# Fitting a nanobody to a DUF3892 domain-containing protein

How can a binder cover a patch of methionine and leucine side chains while satisfying the amides, acids and backbone groups around it? Burying nonpolar atoms is favorable, but polar groups that give up water need new partners. That is the problem at this site on the target, a DUF3892 domain-containing protein from Eubacteriales.

Target sequence: MVLNMKITAVKKDSNGTITEYKLDNGTVINQEQAIQMAENHQLEGCNVGTARNGKKYIRSNADGDESNNLDQLPTF

Starting nanobody (VHH) sequence: QVQLVETGGGLVQAGGSLRLSCAASGRTSSDYTLAWFRQAPGTEREFVALIMSKGATIYADSVKGRFVISRDNDKNMAYLQMNSLKSEDTAIYYCGALTDPSRPDITRREVYDYWGQGTQVTVSS

A model of the two together, with the target as the first chain:
């Protein structure tokens, strides 16, 4: 049985781009790892989007659940 | 303070399956991330799969869909079910334990605190 992990904080580069994610057990993952986890349905409230250039990224699922909203998370 | 012992290696035909076990002893914790790495002759030890304390998993691209990592916290065990084996899967497989999950890039061998001695997997064609 696999429990969904929750992203609780983000790290951003100088351009404001999220480069790392902190999970609810303290684990820090990078963008590629987050994409794999989201594709495998292991990240609560997130899904994978694809930019026009073909690059994958993590985005929030639902407007109504602010605890999953990446824009609202603290930085670390 | 943690000892890891891998078992289950052996010789198997391509297309076959093998299940590796990793027994942890000593000062163990269900909070550790457990991982499998492998090393073929002439290469660096490379990431295969990991499983976090809550059961979330990450796989190397080369093994996704073929390998399944699992854990049994009551027995302090981790397992790697390897299916559809290929000759390029031939390697010594190592179990590792990561005690501080906040370290960056948890798929890098350098962040793991404890290692087993390894078990040989040989896939014949």
């Amino acid at each position: 049985m696999v429990l969904n992990m929750k992203i609780t904080a983000v790290k951003k580069d100088s351009n404001g781009t999220i480069t790392e994610y902190k999970l609810d057990n303290g684990t820090v993952i990078n963008q590629e790892q987050a994409i794999q986890m989201a594709e495998n349905h292991q990240l609560e409230g997130c899904n994978v989007g694809t930019a026009r250039n073909g690059k994958k990224y993590i985005r929030s699922n639902a407007d109504g659940d602010e605890s999953n909203n990446l824009d609202q998370l603290p930085t670390f | 303070q943690v000892q890891l012992v891998e078992t289950g290696g052996g010789l198997v035909q391509a297309g076959g399956s093998l299940r590796l076990s990793c027994a942890a002893s000593g000062r163990t914790s269900s909070d550790y991330t457990l991982a499998w790495f492998r090393q073929a002759p002439g290469t660096e030890r490379e990431f295969v799969a990991l499983i976090m304390s809550k059961g979330a998993t990450i796989y190397a691209d080369s093994v996704k869909g073929r390998f399944v990592i699992s854990r049994d916290n009551d027995k302090n065990m981790a397992y790697l079910q390897m299916n559809s084996l290929k000759s390029e899967d031939t390697a010594i497989y190592y179990c590792g334990a990561l005690t501080d999950p906040s370290r960056p890039d948890i798929t890098r061998r350098e962040v793991y605190d404890y290692w087993g001695q390894g078990t040989q997997v040989t896939v014949s064609s």

Every complex here is a computed model, and every outcome is predicted rather than measured. Numbering is sequential along each chain and follows no antibody scheme. Residues mentioned up to 42 are the target's, and those from 52 onward are the binder's.

Initially, the binder's CDR2 loop lays M52, K54, A56 and I58 over target M5, L23 and M37, while T57 and Y59 hydrogen-bond to Q42 and Q36. Its CDR3 loop meets the target strand at G26 to V28 and the helix at Q33. Each round alters the parent sequence, meaning the best design so far.

1. What follows from K to R at position 54 and G to D at position 55? The design ranks better and becomes the parent sequence. R54 keeps lysine's salt bridge to target D24 and contact with M5, adding packing on L3 and a hydrogen bond to the N4 backbone. D55 only grazes Q42. Arginine's broad guanidinium group may explain the gain, although the substitutions are not separated and contacts with L23, V28 and Q33 are lost elsewhere.

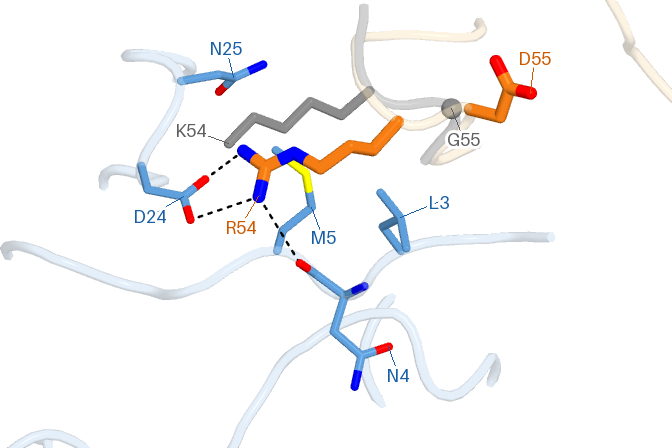
K to R at position 54 and G to D at position 55, with old side chains gray, new ones orange, and target residues including L3, N4, M5 and D24 blue. Throughout, dashed lines are the polar contacts of just the one model drawn; a bond that most other predictions lack is treated as absent in the text.

2. How do R to L at position 54 and T to N at position 57 fare? Predicted affinity is far lower. N57 preserves the hydrogen bonding to target Q42. L54 rests against N4 and M5 but cannot form arginine's salt bridge or side-chain hydrogen bond, making it the likelier cause.

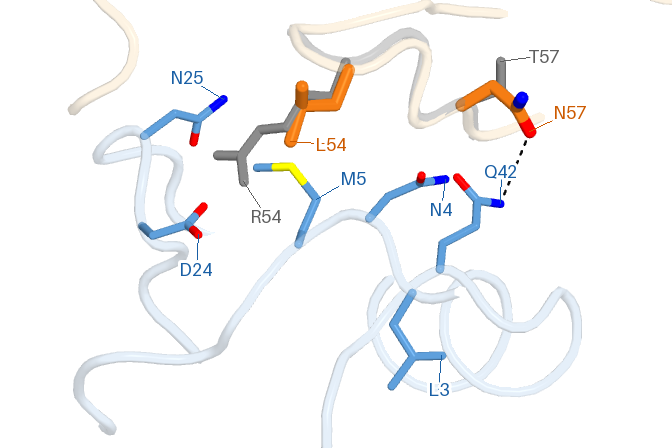
R to L at position 54 and T to N at position 57, near target N4, M5, D24 and Q42.

3. What about R to S at position 54 with S to D at position 102? The pair is predicted to destabilize the complex greatly. Short, neutral S54 still meets target M5 but loses L3, N4 and D24. Position 102 remains peripheral, so suspicion again falls on removing arginine.

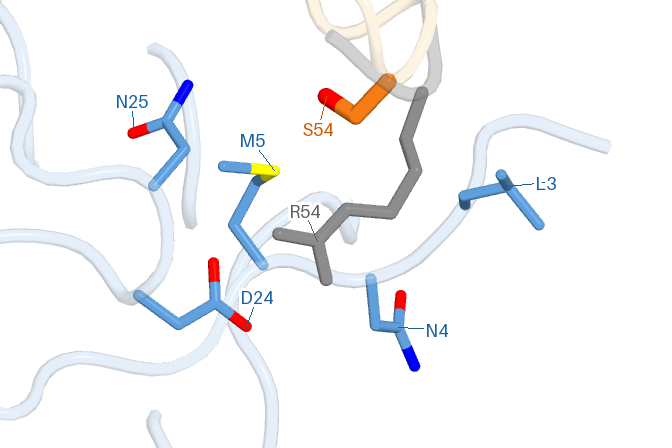
R to S at position 54, beside target L3, N4, M5 and D24.

4. What happens with S to H at position 53 and Y to D at position 59? The variant ranks far worse. H53 trades serine's hydrogen bond to target N25 for packing against M5 and N25, while D59 keeps the backbone hydrogen bond with Q36. Either the lost bond or the new charge could be responsible.

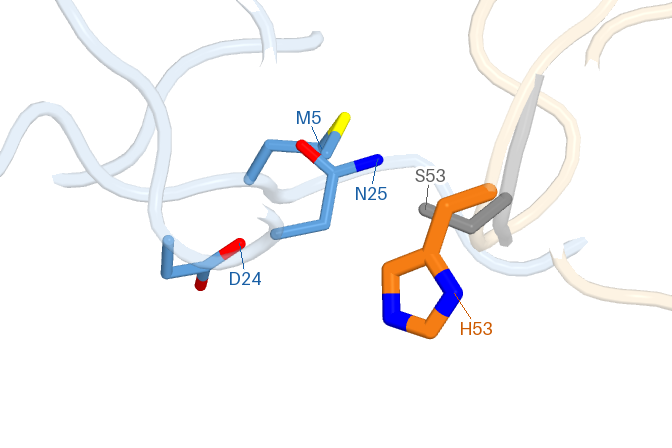
S to H at position 53, with target M5, D24 and N25.

5. How does the complex respond to A to G at position 56 and I to Y at position 106? Predicted affinity drops sharply. Without alanine's methyl group, G56 stops packing against target M5. Y106 keeps contact with T27 and hydrogen-bonds to it, but binder P101 loses T27 and T107 loses its bond to Q33, perhaps because the ring displaces the loop.

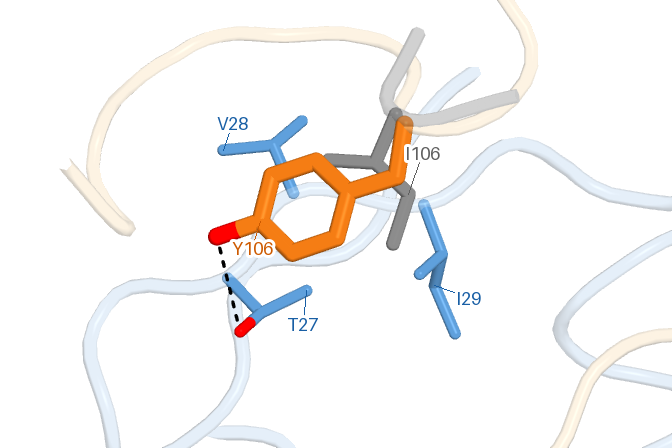
I to Y at position 106, against target T27, V28 and I29.

6. Where do I to V at position 58 and I to T at position 106 rank? They rank far worse than the parent sequence. V58 still reaches target Q33 and M37, but the smaller, more polar T106 hardly meets T27, and binder T107 loses its bond to Q33. Thinner nonpolar coverage is a plausible reason.

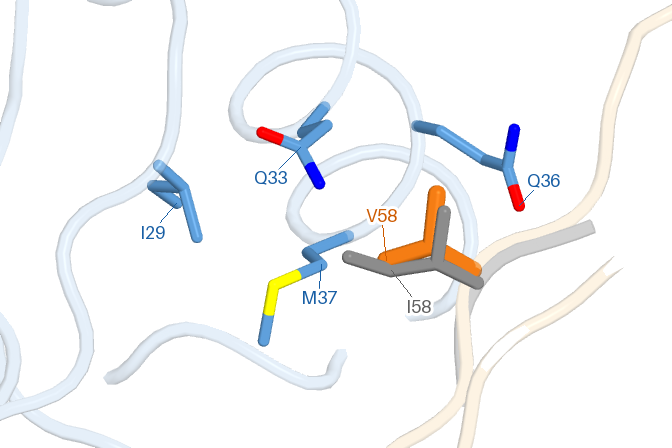
I to V at position 58, near target Q33, Q36 and M37.

7. What comes of M to V at position 52 and Y to H at position 59? Predicted affinity is lower. Flexible methionine lies against target T27 and M37, which short, branched valine only brushes. H59 retains the backbone bond with Q36, but binder A56 shifts off M5 and I106 off T27, suggesting a wider disturbance of the fit.

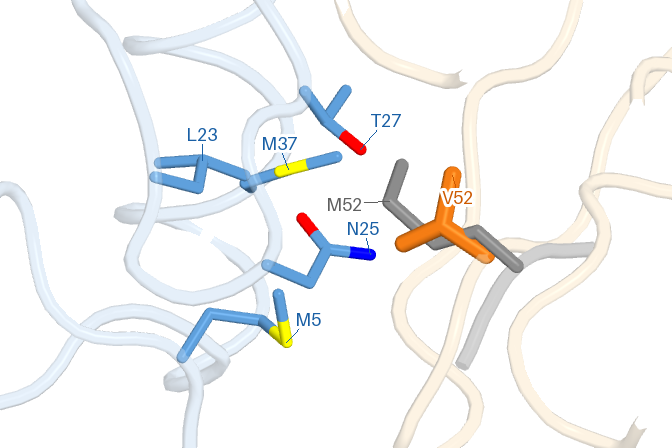
M to V at position 52, among target M5, L23, T27 and M37.

8. What do P to K at position 101 and T to D at position 107 do? They are predicted to stabilize the complex, and both enter the parent sequence. K101 lies against target N25, whereas proline met T27. D107 gives up threonine's hydrogen bond to Q33. These contacts do not explain the improvement.

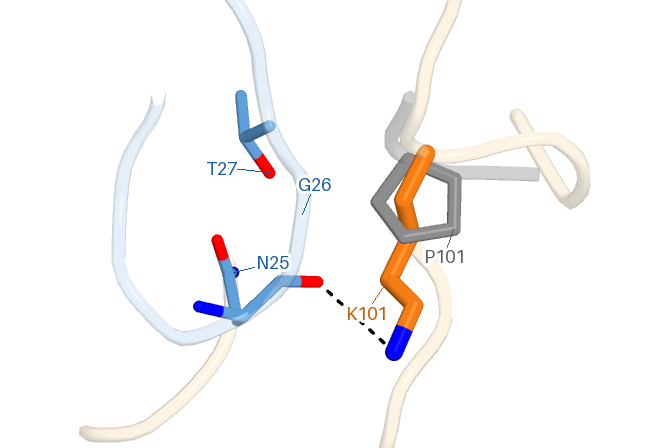
P to K at position 101, beside target N25, G26 and T27.

9. How do R to Y at position 54 and Y to L at position 59 compare with the parent sequence? They rank far worse. Y54 covers target L3 and M5 but loses the D24 salt bridge and N4 hydrogen bond, while L59 maintains the backbone bond with Q36. Bulk alone seems insufficient at position 54.

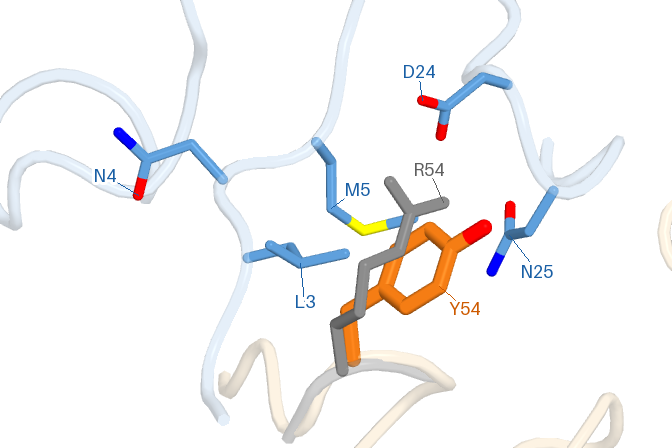
R to Y at position 54, with target L3, N4, M5 and D24.

10. What is the effect of K to Y at position 101 and I to V at position 106? The pair is predicted to destabilize the complex. Y101 only skims target N25, where lysine packed, while V106 stays on T27. The cost could come from that lost packing, the lost positive charge or valine's smaller surface.

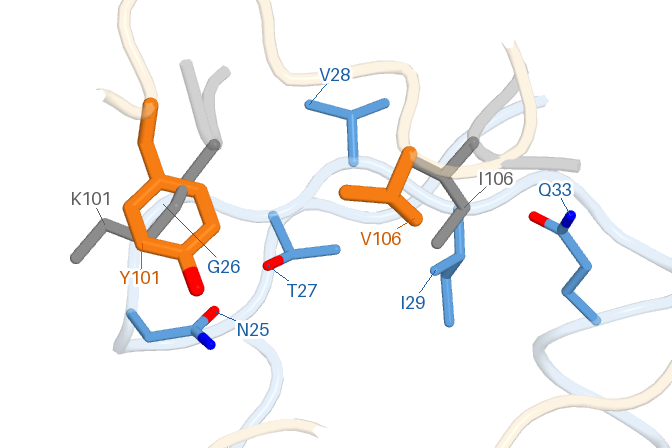
K to Y at position 101 and I to V at position 106, along target N25 to I29.

11. What results from I to T at position 58 and P to W at position 104? The design ranks far worse, with no reliable placement on the target. Threonine puts a hydroxyl where isoleucine covered target Q33 and M37, and tryptophan adds bulk where proline grazed E20 and V28. Either might disrupt the fit.

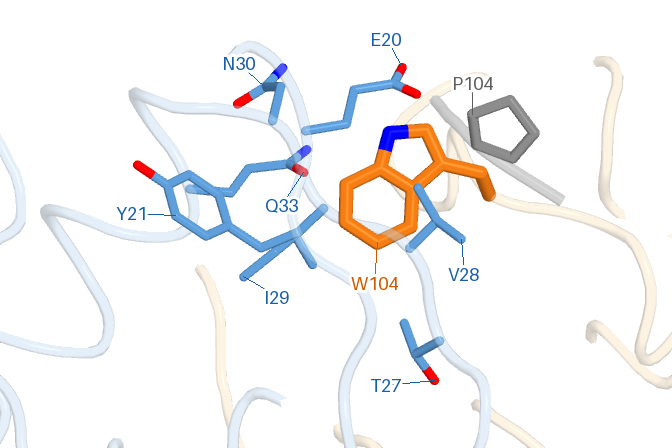
P to W at position 104, overlaid on the earlier design's pose near target E20, V28 and N30.

12. And K to G at position 101 with D to S at position 107? Predicted affinity is essentially unchanged, and the parent sequence stays. G101 loses the packing on target N25 but pairs its backbone with that of V28, and binder D105 gains a hydrogen bond to Q33. S107, like aspartate, hardly engages Q33. Gains and losses may cancel.

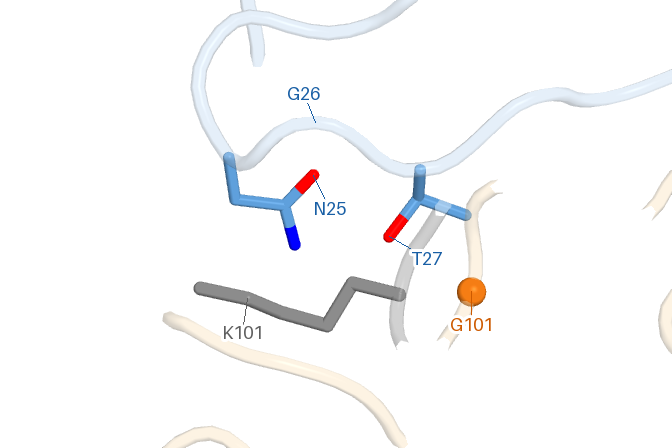
K to G at position 101, near target N25, G26 and T27.

13. How do A to L at position 56 and R to K at position 103 perform? They are predicted to destabilize the complex strongly. L56 extends beyond target M5 to M37 and Q42, while position 103 stays marginal beside V28. Binder M52 shifts from T27 to M5 and K101 leaves N25, so leucine may be crowding its neighbors.

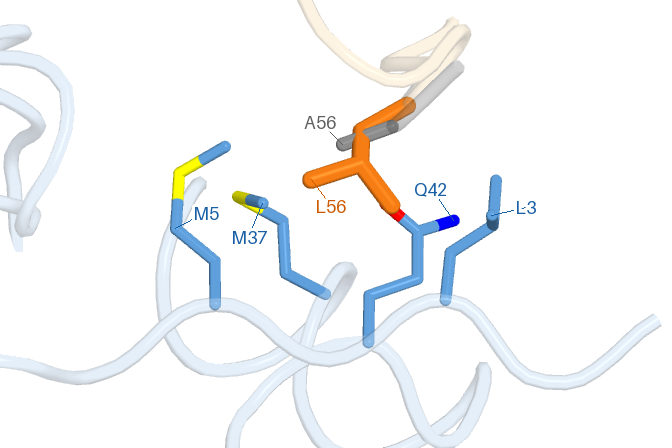
A to L at position 56, among target M5, M37 and Q42.

14. What follows from S to Y at position 53 and T to V at position 57? Predicted affinity is much lower. Y53 replaces serine's bond to target N25 with broad packing and hydrogen bonds to D24. However, V57 lacks the hydroxyl that bonded to Q42, binder M52 and I106 leave T27, and R54 leaves M5. The new contacts apparently cannot repay those displaced.

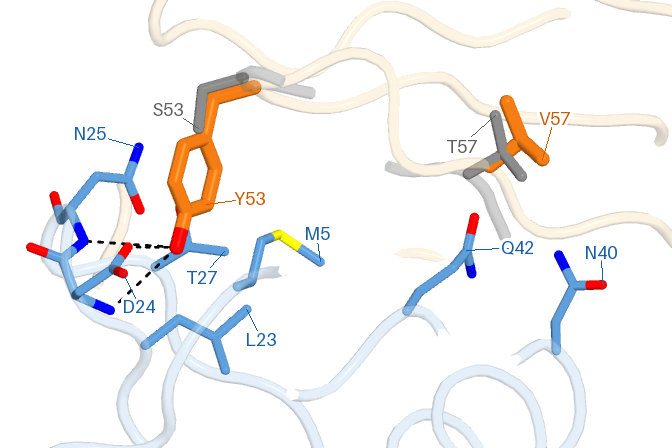
S to Y at position 53 and T to V at position 57, with target M5, D24, N25 and Q42.

15. Where do R to K at position 54 and I to G at position 106 lead? The variant ranks far worse, and its binding geometry is uncertain. Lysine reached target D24 in the starting design, so removing the side chain that covered T27 is the stronger suspect, though this round cannot separate the two.

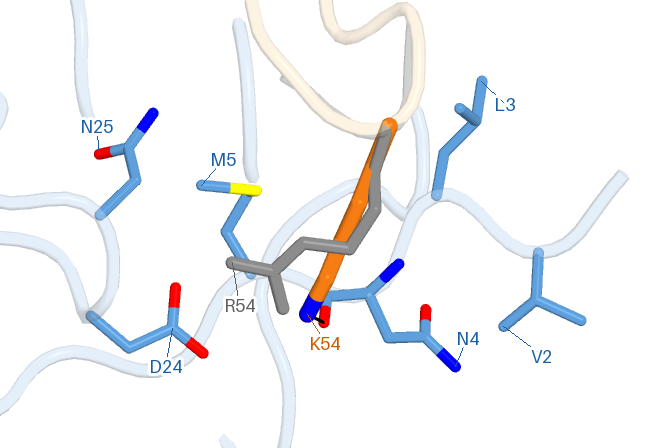
R to K at position 54, beside target L3, N4, M5 and D24.

16. What about I to Q at position 58 and D to L at position 107? Predicted affinity falls steeply, and no dependable arrangement emerges. D107 had little contact to lose, whereas I58 lay on the target helix at Q33 and M37. As in round 11, a polar group may suit that spot poorly.

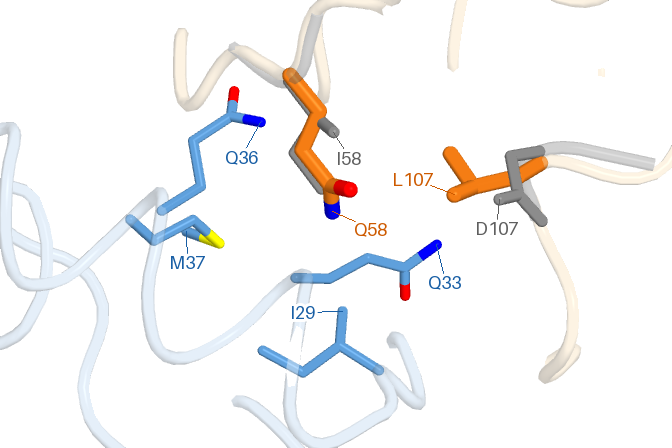
I to Q at position 58 and D to L at position 107, overlaid on the earlier design's pose near target Q33 and M37.

17. How do M to H at position 52 and Y to Q at position 59 rank? They rank far worse, with a model too uncertain for reading contacts. A rigid, polar ring may be a poor replacement for methionine against target T27 and M37, but losing tyrosine beside Q36 could also matter.

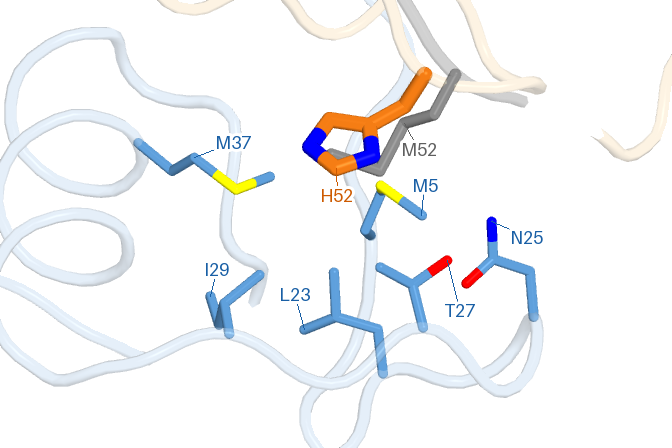
M to H at position 52, with target L23, T27 and M37.

18. What happens with D to R at position 55 and I to Y at position 106? A large destabilization is predicted. Position 55 reverses its charge but stays at the fringe. Y106 leaves target T27, and binder P104 moves onto E20 and I29. As in round 5, the ring may force CDR3 to rearrange.

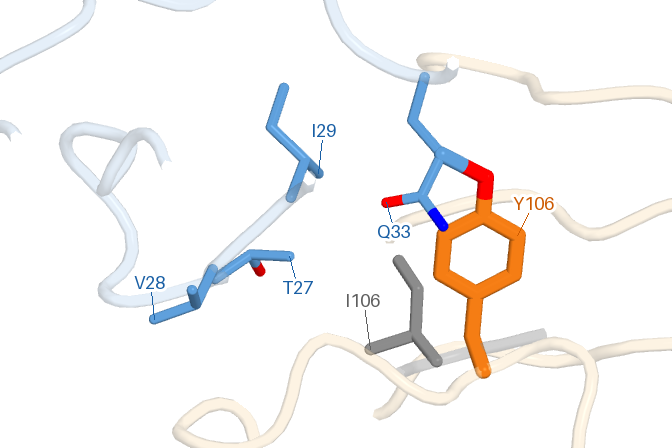
I to Y at position 106, near target T27, I29 and Q33.

19. What comes of P to E at position 104 and V to A at position 111? Predicted affinity is higher, and both substitutions are kept. E104 packs against target V28, which proline only grazed. Binder R103 gains a backbone-to-backbone hydrogen bond with V28 and M52 regains L23, although K101 leaves N25. Removing proline may free the loop to align with the strand. Position 111 makes no lasting target contact but could contribute indirectly.

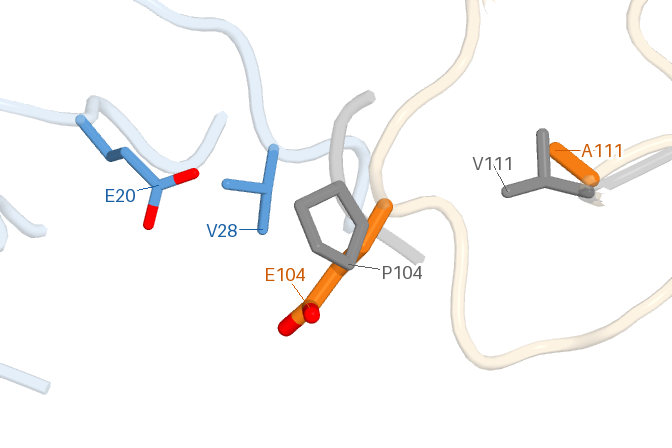
P to E at position 104 and V to A at position 111, with target E20 and V28.

The best design combines the substitutions of rounds 1, 8 and 19, giving R54, D55, K101, E104, D107 and A111. It ranks far better than the start, and its interface is modeled with confidence.

Final sequence: QVQLVETGGGLVQAGGSLRLSCAASGRTSSDYTLAWFRQAPGTEREFVALIMSRDATIYADSVKGRFVISRDNDKNMAYLQMNSLKSEDTAIYYCGALTDKSREDIDRREAYDYWGQGTQVTVSS

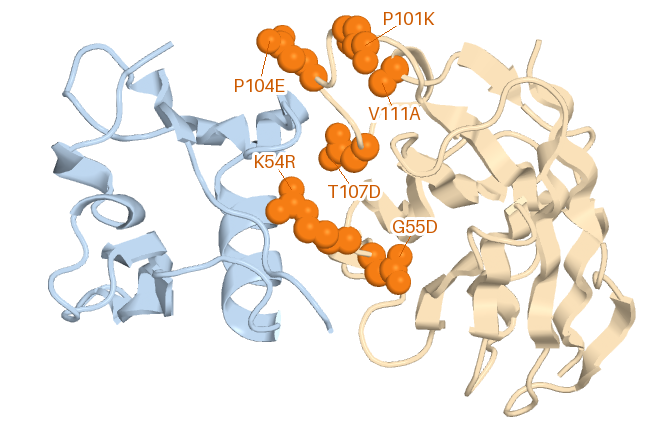
The whole final complex, with the target pale blue, the binder pale orange and side chains that differ from the start as orange spheres.

What does this target want from a binder? Because substitutions come in pairs, preferences at single positions remain inferences. The predictions favor a closely fitted nonpolar center: flexible M52 against target L23, T27 and M37, small A56 on M5, I58 on Q33 and M37, and I106 on T27.

Around that center, they favor a long, positive side chain at position 54, reaching target D24 and the N4 backbone, and small hydroxyl side chains at 53 and 57 for N25 and Q42. Y59 keeps its backbone bond with Q36, and framework K64 forms a salt bridge with E39. CDR3 allows more variety at 101, 104 and 107. In the final model, its backbone pairs with target V28 and D107 hydrogen-bonds to Q33, although D105 sits near the like-charged E20.

The predictions disfavor neutral residues at 54, polar ones at 58, bulky ones at 53 or 56, and changes of size or shape at 52 and 106, even when a substitution adds contacts of its own.